The target is a DUF1797 family protein from Planococcaceae.

Target sequence: MELNNIKELLMTISQYHTVNITQTFSKTGEDWIVVKCMPETRVLELTYIQTQTVEHHTSIDEAATIIARQIN

Starting nanobody, numbered sequentially along the chain: QWQLVESGGGLVQAGGSLRLSCTASGFSVSNLATGWYRQTAGNEREWVAFIFRSGDIYYADSVKGRFTISRDNAKNTVYLQMNSLKPEDTAVYYCAARERRSAFLEHWGQGTPVTVSS

Structure prediction before any mutation:
């Protein structure tokens, strides 16, 4: 998935932050990263399914770059 | 006035097909990334399919090969063709659009319920 398309998806869930959207990114047909936008802070929460690690990012560009590296 | 109206839901047998429509008014879908989300139980909406401004299309793995998203700019409408429906596809389907000029408006419609019986 191209970086710009990842950015568009993250911008969408940030725009709709008052609705609890779960966005999943897959690698090789397997769910890899789950992204949520925290309603109160608009912070993006990235959950890495394989390691159960959680990261928080305030930058869409930064989060999109990380996701692109993880799934491509 | 910016609106999205979902339609086309209903009751269908497993293996059946439905076509959902998302018609926009007050803005054009040709300039927007538009997608479908679905909500089963609880308050979470999961991503289903997305069509970008470029025309690129991406599907959730659970619907790949069964669902097709398309855009008809002349009708200002985005479609979701759902084939080979399964009971796990039962949900209320919502369309959403990312409006670049309207940074604070949510463009959710009322949703269109789909029930797939076994």
């Amino acid at each position: 998935m191209e970086l710009n398309n990842i950015k568009e998806l993250l911008m969408t869930i940030s725009q709709y932050h008052t609705v609890n959207i779960t966005q999943t990114f897959s690698k090789t047909g397997e769910d890899w990263i789950v992204v949520k936008c925290m309603p109160e802070t608009r912070v993006l929460e990235l959950t890495y399914i394989q390691t159960q690690t959680v990261e928080h990012h305030t930058s869409i560009d930064e989060a999109a770059t990380i996701i692109a590296r993880q799934i491509n | 006035q910016w609106q999205l109206v979902e339609s086309g839901g209903g009751l269908v047998q497993a293996g059946g097909s439905l076509r959902l429509s998302c018609t926009a008014s007050g803005f054009s879908v040709s300039n927007l990334a538009t997608g479908w989300y679905r909500q089963t139980a609880g308050n979470e909406r999961e991503w289903v399919a997305f069509i970008f401004r470029s025309g690129d299309i991406y599907y959730a793995d659970s619907v790949k090969g069964r669902f097709t998203i398309s855009r008809d700019n002349a009708k200002n409408t985005v479609y979701l063709q759902m084939n080979s429906l399964k009971p796990e596809d039962t949900a209320v389907y919502y369309c959403a659009a990312r409006e670049r000029r309207s940074a604070f408006l949510e463009h959710w419609g009322q949703g269109t319920p789909v029930t797939v019986s076994s």

All structures and all changes in binding described here are computational estimates, not measurements.

Following F52Y and Y58Q, the nanobody is predicted to bind far more weakly. In the starting CDR2, Phe52 rests against target Asn5, Glu8 and Leu9, and Tyr58 against target Met1. The variant has no reliable pose and neither edit is isolated, so the cause is unclear. The start remains the current lead.

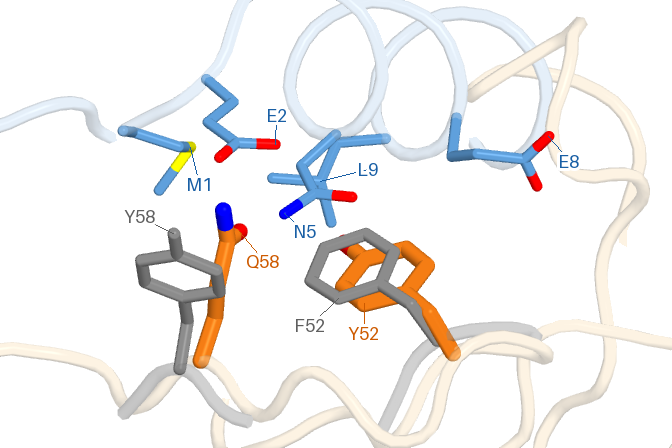
F52Y and Y58Q overlaid on the earlier pose, with old side chains gray, new ones orange, and target Met1, Asn5, Glu8 and Leu9 blue. These views use one predicted model apiece and draw its polar contacts as dashes; the text follows the consensus of the predictions, so the two can differ.

Compared with the current lead, D56N with Y58I produces looser predicted binding. Binder Asp56 hydrogen-bonds to target Asn5 but sits near the like-charged Glu2. Any relief from removing that charge may be outweighed by losing the Tyr58 ring against target Met1, though the new contacts are uncertain.

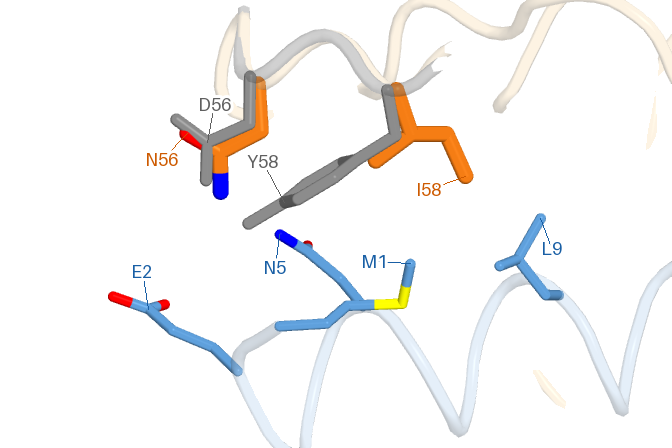
D56N and Y58I overlaid on the earlier pose, near target Met1, Glu2 and Asn5.

The binder is next changed by V29L and A97Y, and predicted binding improves, making this the current lead. Position 29 in CDR1 has no lasting target contact either way, and Tyr97 in CDR3 repeats alanine's backbone hydrogen bonds to target Gln15 and Tyr16. Elsewhere, binder Ala33 and Trp47 gain packing against target Glu8 and Leu9, respectively, while some polar framework contacts go. The benefit is presumably indirect.

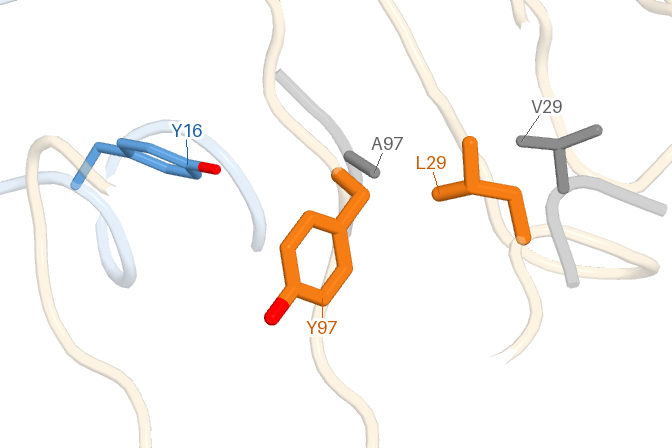
V29L and A97Y, with target Tyr16.

For this binder, F50S with F52S greatly hinders modelled binding. In the lead, Phe50 covers target Leu9 and Thr12, and Phe52 covers Met1, Asn5 and Glu8. The variant cannot be placed with confidence, plausibly because two small polar serines leave CDR2 little to bury against the target helix.

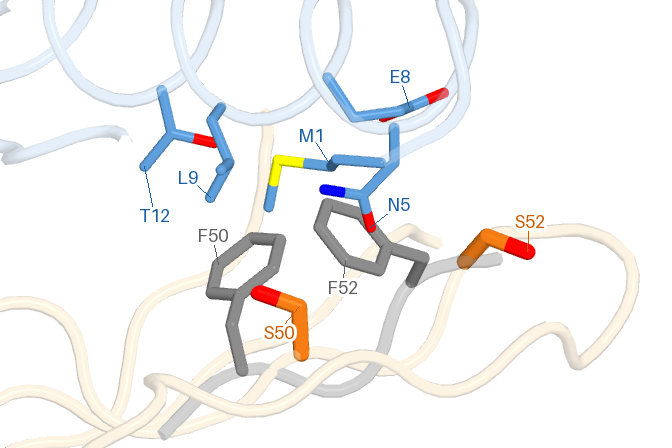
F50S and F52S, with target Met1, Asn5, Glu8, Leu9 and Thr12.

Following R53H and H107K, the binder is expected to bind more weakly. His53 in CDR2 keeps arginine's contacts with target Glu8 and adds a hydrogen bond, while position 107 in CDR3 makes no persistent contact in either form. A mostly neutral histidine may suit the acidic Glu8 less well, but the edits are not separated.

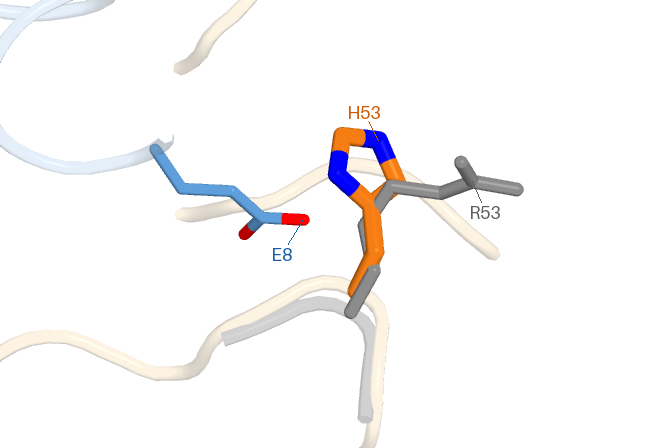
R53H, with target Glu8.

F52G, compared with the current lead, produces tighter predicted binding and is carried forward. Where Phe52 lies against target Met1, Asn5 and Glu8, glycine only grazes Asn5. Meanwhile, framework Glu44 gains contacts with target Asn20, Thr22 and Lys36, although binder Arg45 and Trp47 lose some. Removing the ring may let the nanobody seat better, so a side chain that makes contacts is not necessarily helping.

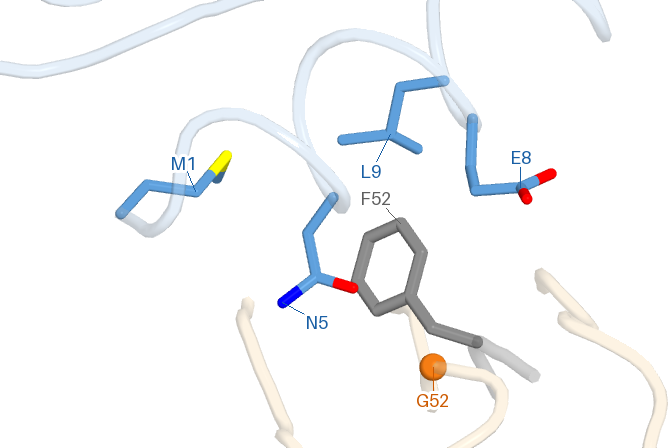
F52G, with target Met1, Asn5, Glu8 and Leu9.

The binder is changed by D56Y and A103G, and what follows is a large computed impairment, with no dependable pose. Asp56 in the lead hydrogen-bonds to target Asn5, while Ala103 in CDR3 just brushes target Gln15. A bulky tyrosine could disrupt that bond, or glycine could loosen the loop.

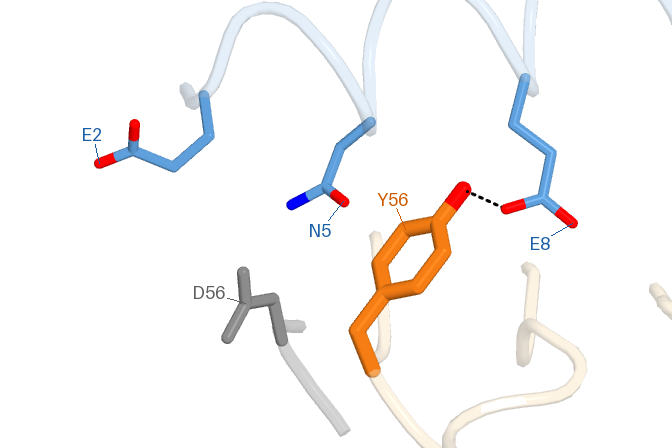
D56Y, with target Glu2, Asn5 and Glu8.

For this binder, T34V with Y97A helps predicted binding, and both edits are kept. Position 34 in CDR1 has no stable target contact before or after. Returning to Ala97 trades a backbone hydrogen bond to target Tyr16 for a faint touch, while binder Arg98 gains packing against target Gln15. These contacts do not clearly explain the gain.

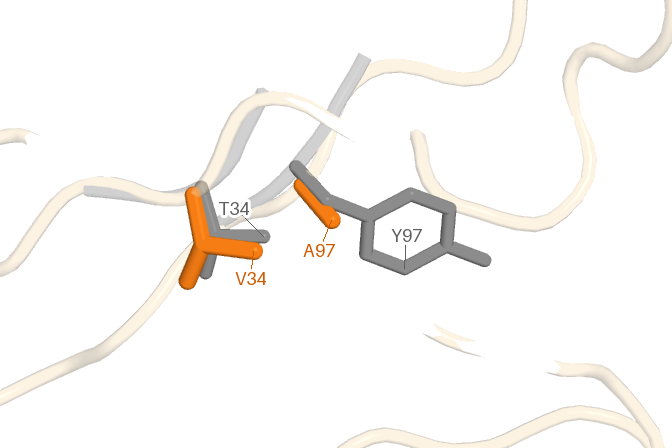
T34V and Y97A, with no target residue close enough to draw.

Following R53K and D56H, the binder is predicted to bind much more weakly. Lys53 preserves the salt bridge to target Glu8, but His56 leaves target Asn5 for Glu2. Binder Arg98 also loses its own bridge to Glu8 and its contact with target Gln15. Keeping a positive charge at 53 apparently cannot hold this polar network together alone.

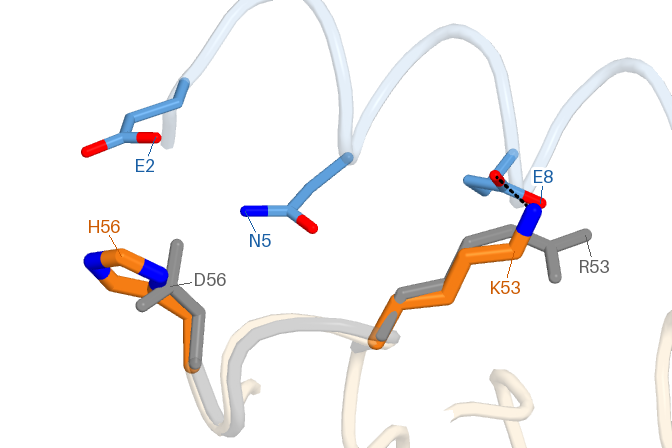
R53K and D56H, with target Glu2, Asn5 and Glu8.

Against the current lead, F50Y with Y58I produces far looser modelled binding. Tyr50 still meets target Glu8 and Leu9 but loses Asn5. Ile58 packs against the target but, lacking a hydroxyl, gives up tyrosine's hydrogen bonds to Asn5 and the Glu2 backbone. Framework Asp61 also loses contacts with target Glu30 and Asp31. Either edit could be responsible.

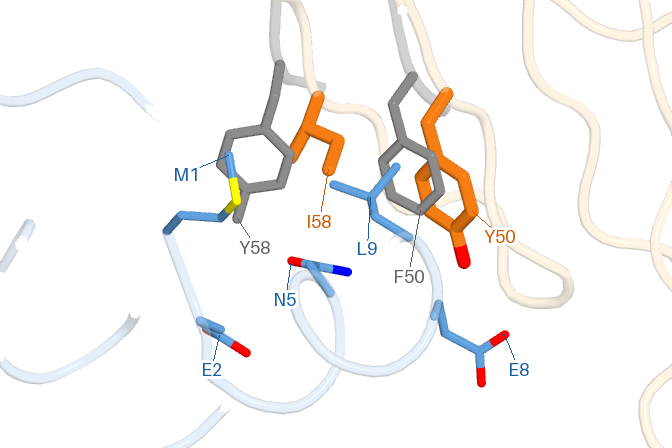
F50Y and Y58I, with target Met1, Glu2, Asn5, Glu8 and Leu9.

The next variant carries Y58M and E106M, and predicted binding falls sharply, leaving the pose unresolved. Glu106 in CDR3 only skims target Gln15 and Tyr16, whereas Tyr58 combines packing and hydrogen bonds across target Met1, Glu2 and Asn5. Methionine cannot readily do both, making Y58M the likelier, though unproven, cause.

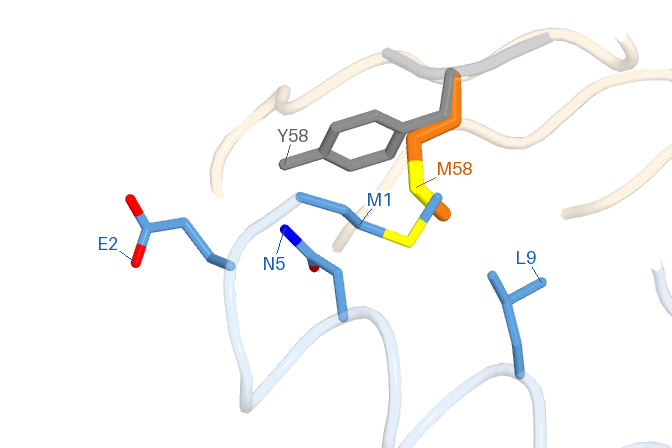
Y58M overlaid on the earlier pose, near target Met1, Glu2 and Asn5.

For this binder, R53L alone severely hinders computed binding. Arg53 lies against target Glu8 and forms a salt bridge with it, while leucine holds no consistent contact. Binder Ala33 loses touch with Glu8 too. This suggests that the acidic spot needs a partner with both reach and positive charge.

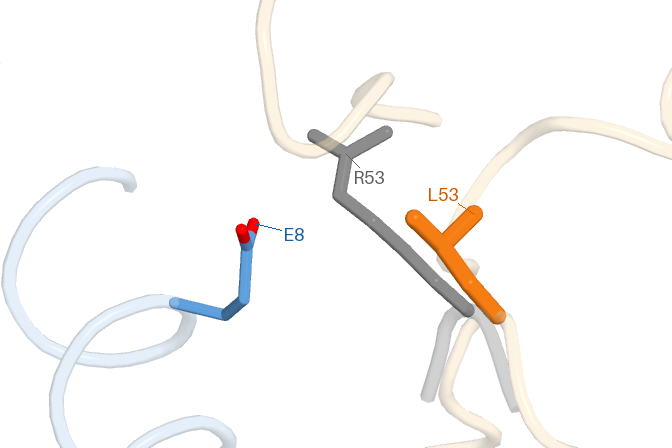
R53L, with target Glu8.

Following E99P, the binder is predicted to bind more strongly and becomes the current lead. Neither residue at this CDR3 position steadily contacts the target, but neighbouring Arg98 gains packing against target Thr12, and framework Arg45 against target Ile21. Proline may stiffen the loop in a useful shape, and dropping a negative charge may also help.

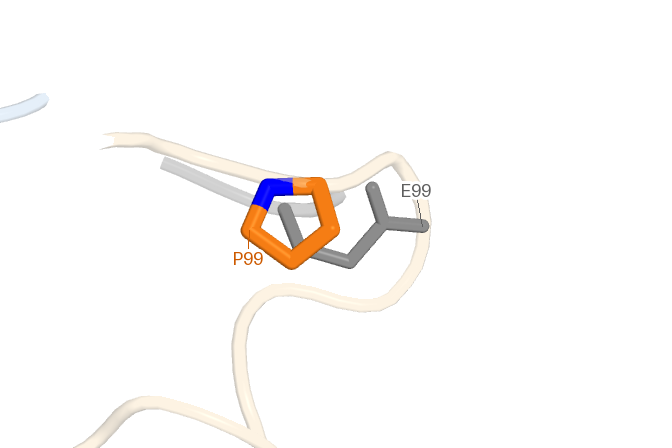
E99P, with no target residue close enough to draw.

Compared with the current lead, F50V with L105V gives much looser predicted binding and no trustworthy pose. Phe50 spans target Asn5, Glu8 and Leu9, and the backbone of Leu105 in CDR3 hydrogen-bonds to target Tyr16. Valine may be too short at 50, and its branching could distort the backbone at 105.

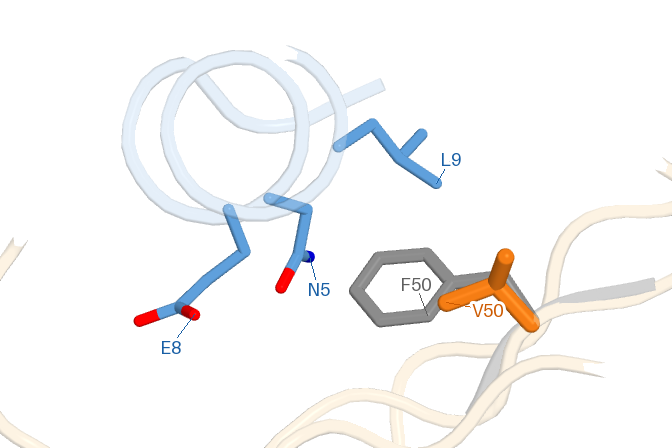
F50V overlaid on the earlier pose, near target Asn5, Glu8 and Leu9.

The binder is changed by F50R alone, and a large drop in expected binding follows. Arginine could in principle pair with target Glu8, but no convincing pose emerges. The patch formed by target Asn5, Glu8 and Leu9 seems to prefer phenylalanine's flat, nonpolar ring to a charge that is costly to bury.

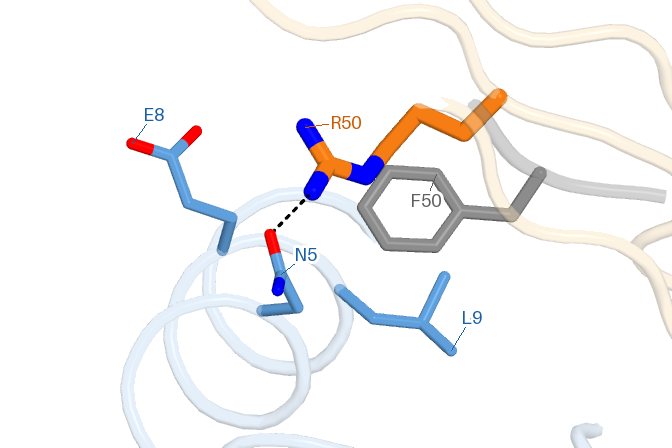
F50R, with target Asn5, Glu8 and Leu9.

For this binder, R98Y strongly hinders predicted binding. Arg98 in CDR3 does two jobs, forming a salt bridge with target Glu8 while lying along Met11 and Thr12. Where tyrosine would sit is uncertain, but it lacks the charge, and its rigid ring may fit the helix poorly.

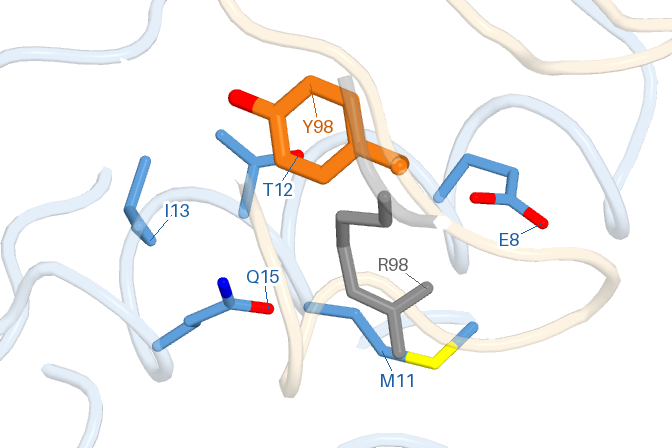
R98Y overlaid on the earlier pose, near target Glu8, Met11 and Thr12.

Following A96V together with R98Y, modelled binding is again far weaker than the lead's, with no settled pose. Ala96 in CDR3 only lightly touches target Thr12 and Tyr16. Enlarging it does not make up for losing Arg98, and its own effect cannot be read from this pair.

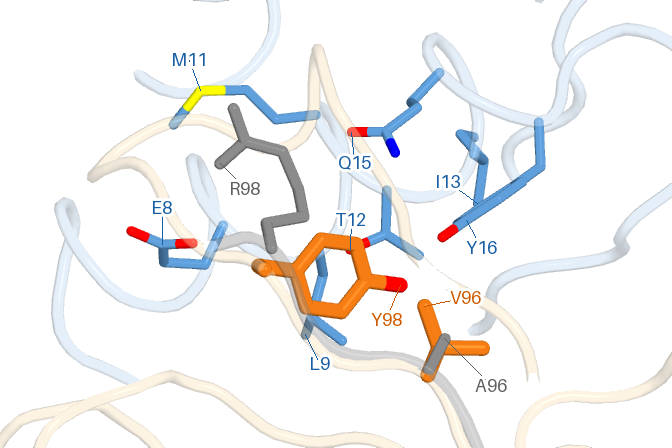
A96V and R98Y overlaid on the earlier pose, near target Glu8, Met11, Thr12 and Tyr16.

Relative to the current lead, R53F with A97Y produces far looser predicted binding. Phe53 loses arginine's packing and salt bridge with target Glu8. Tyr97 gains a backbone hydrogen bond to target Tyr16, but binder Leu105 loses one. Given R53L, the missing salt bridge is the more plausible cause.

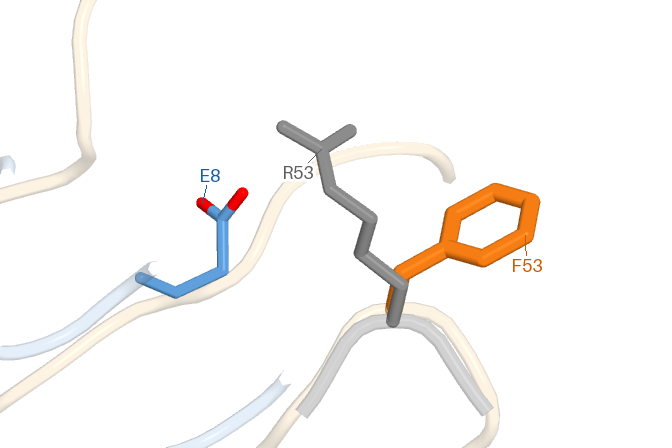
R53F, with target Glu8.

The best design overall carries V29L, T34V, F52G and E99P, with position 97 back at alanine, and is predicted to bind far better than the start.

Final sequence: QWQLVESGGGLVQAGGSLRLSCTASGFSLSNLAVGWYRQTAGNEREWVAFIGRSGDIYYADSVKGRFTISRDNAKNTVYLQMNSLKPEDTAVYYCAARPRRSAFLEHWGQGTPVTVSS

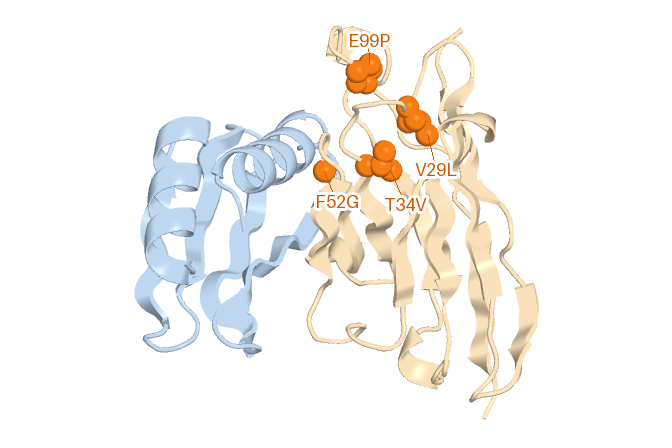
The final complex, with the target pale blue, the binder pale orange and side chains that differ from the start as orange spheres.

Against this target's helix, the predictions favor a nonpolar aromatic ring at binder position 50, over target Asn5, Glu8 and Leu9, and long, positive arginines at 53 and 98, both paired with Glu8. They also favor the hydrogen-bonding Asp56 and Tyr58 near the target's N-terminus, although that evidence comes only from paired edits.

The framework supplies much of the remaining interface. Binder Tyr37 and Trp108 cover target Ile21, Arg45 and Trp47 pair backbone to backbone with target Thr22, and Glu44 forms a salt bridge with target Lys36. No variant tests those positions.

Beyond these contacts, the predictions favor glycine over phenylalanine at 52 and proline at 99, with Leu29 and Val34 retained but never tested alone. They argue against replacing Arg53 or Arg98 with uncharged side chains or putting a charge at 50, and, less directly, against shrinking Phe50 or giving up the ring and hydroxyl of Tyr58.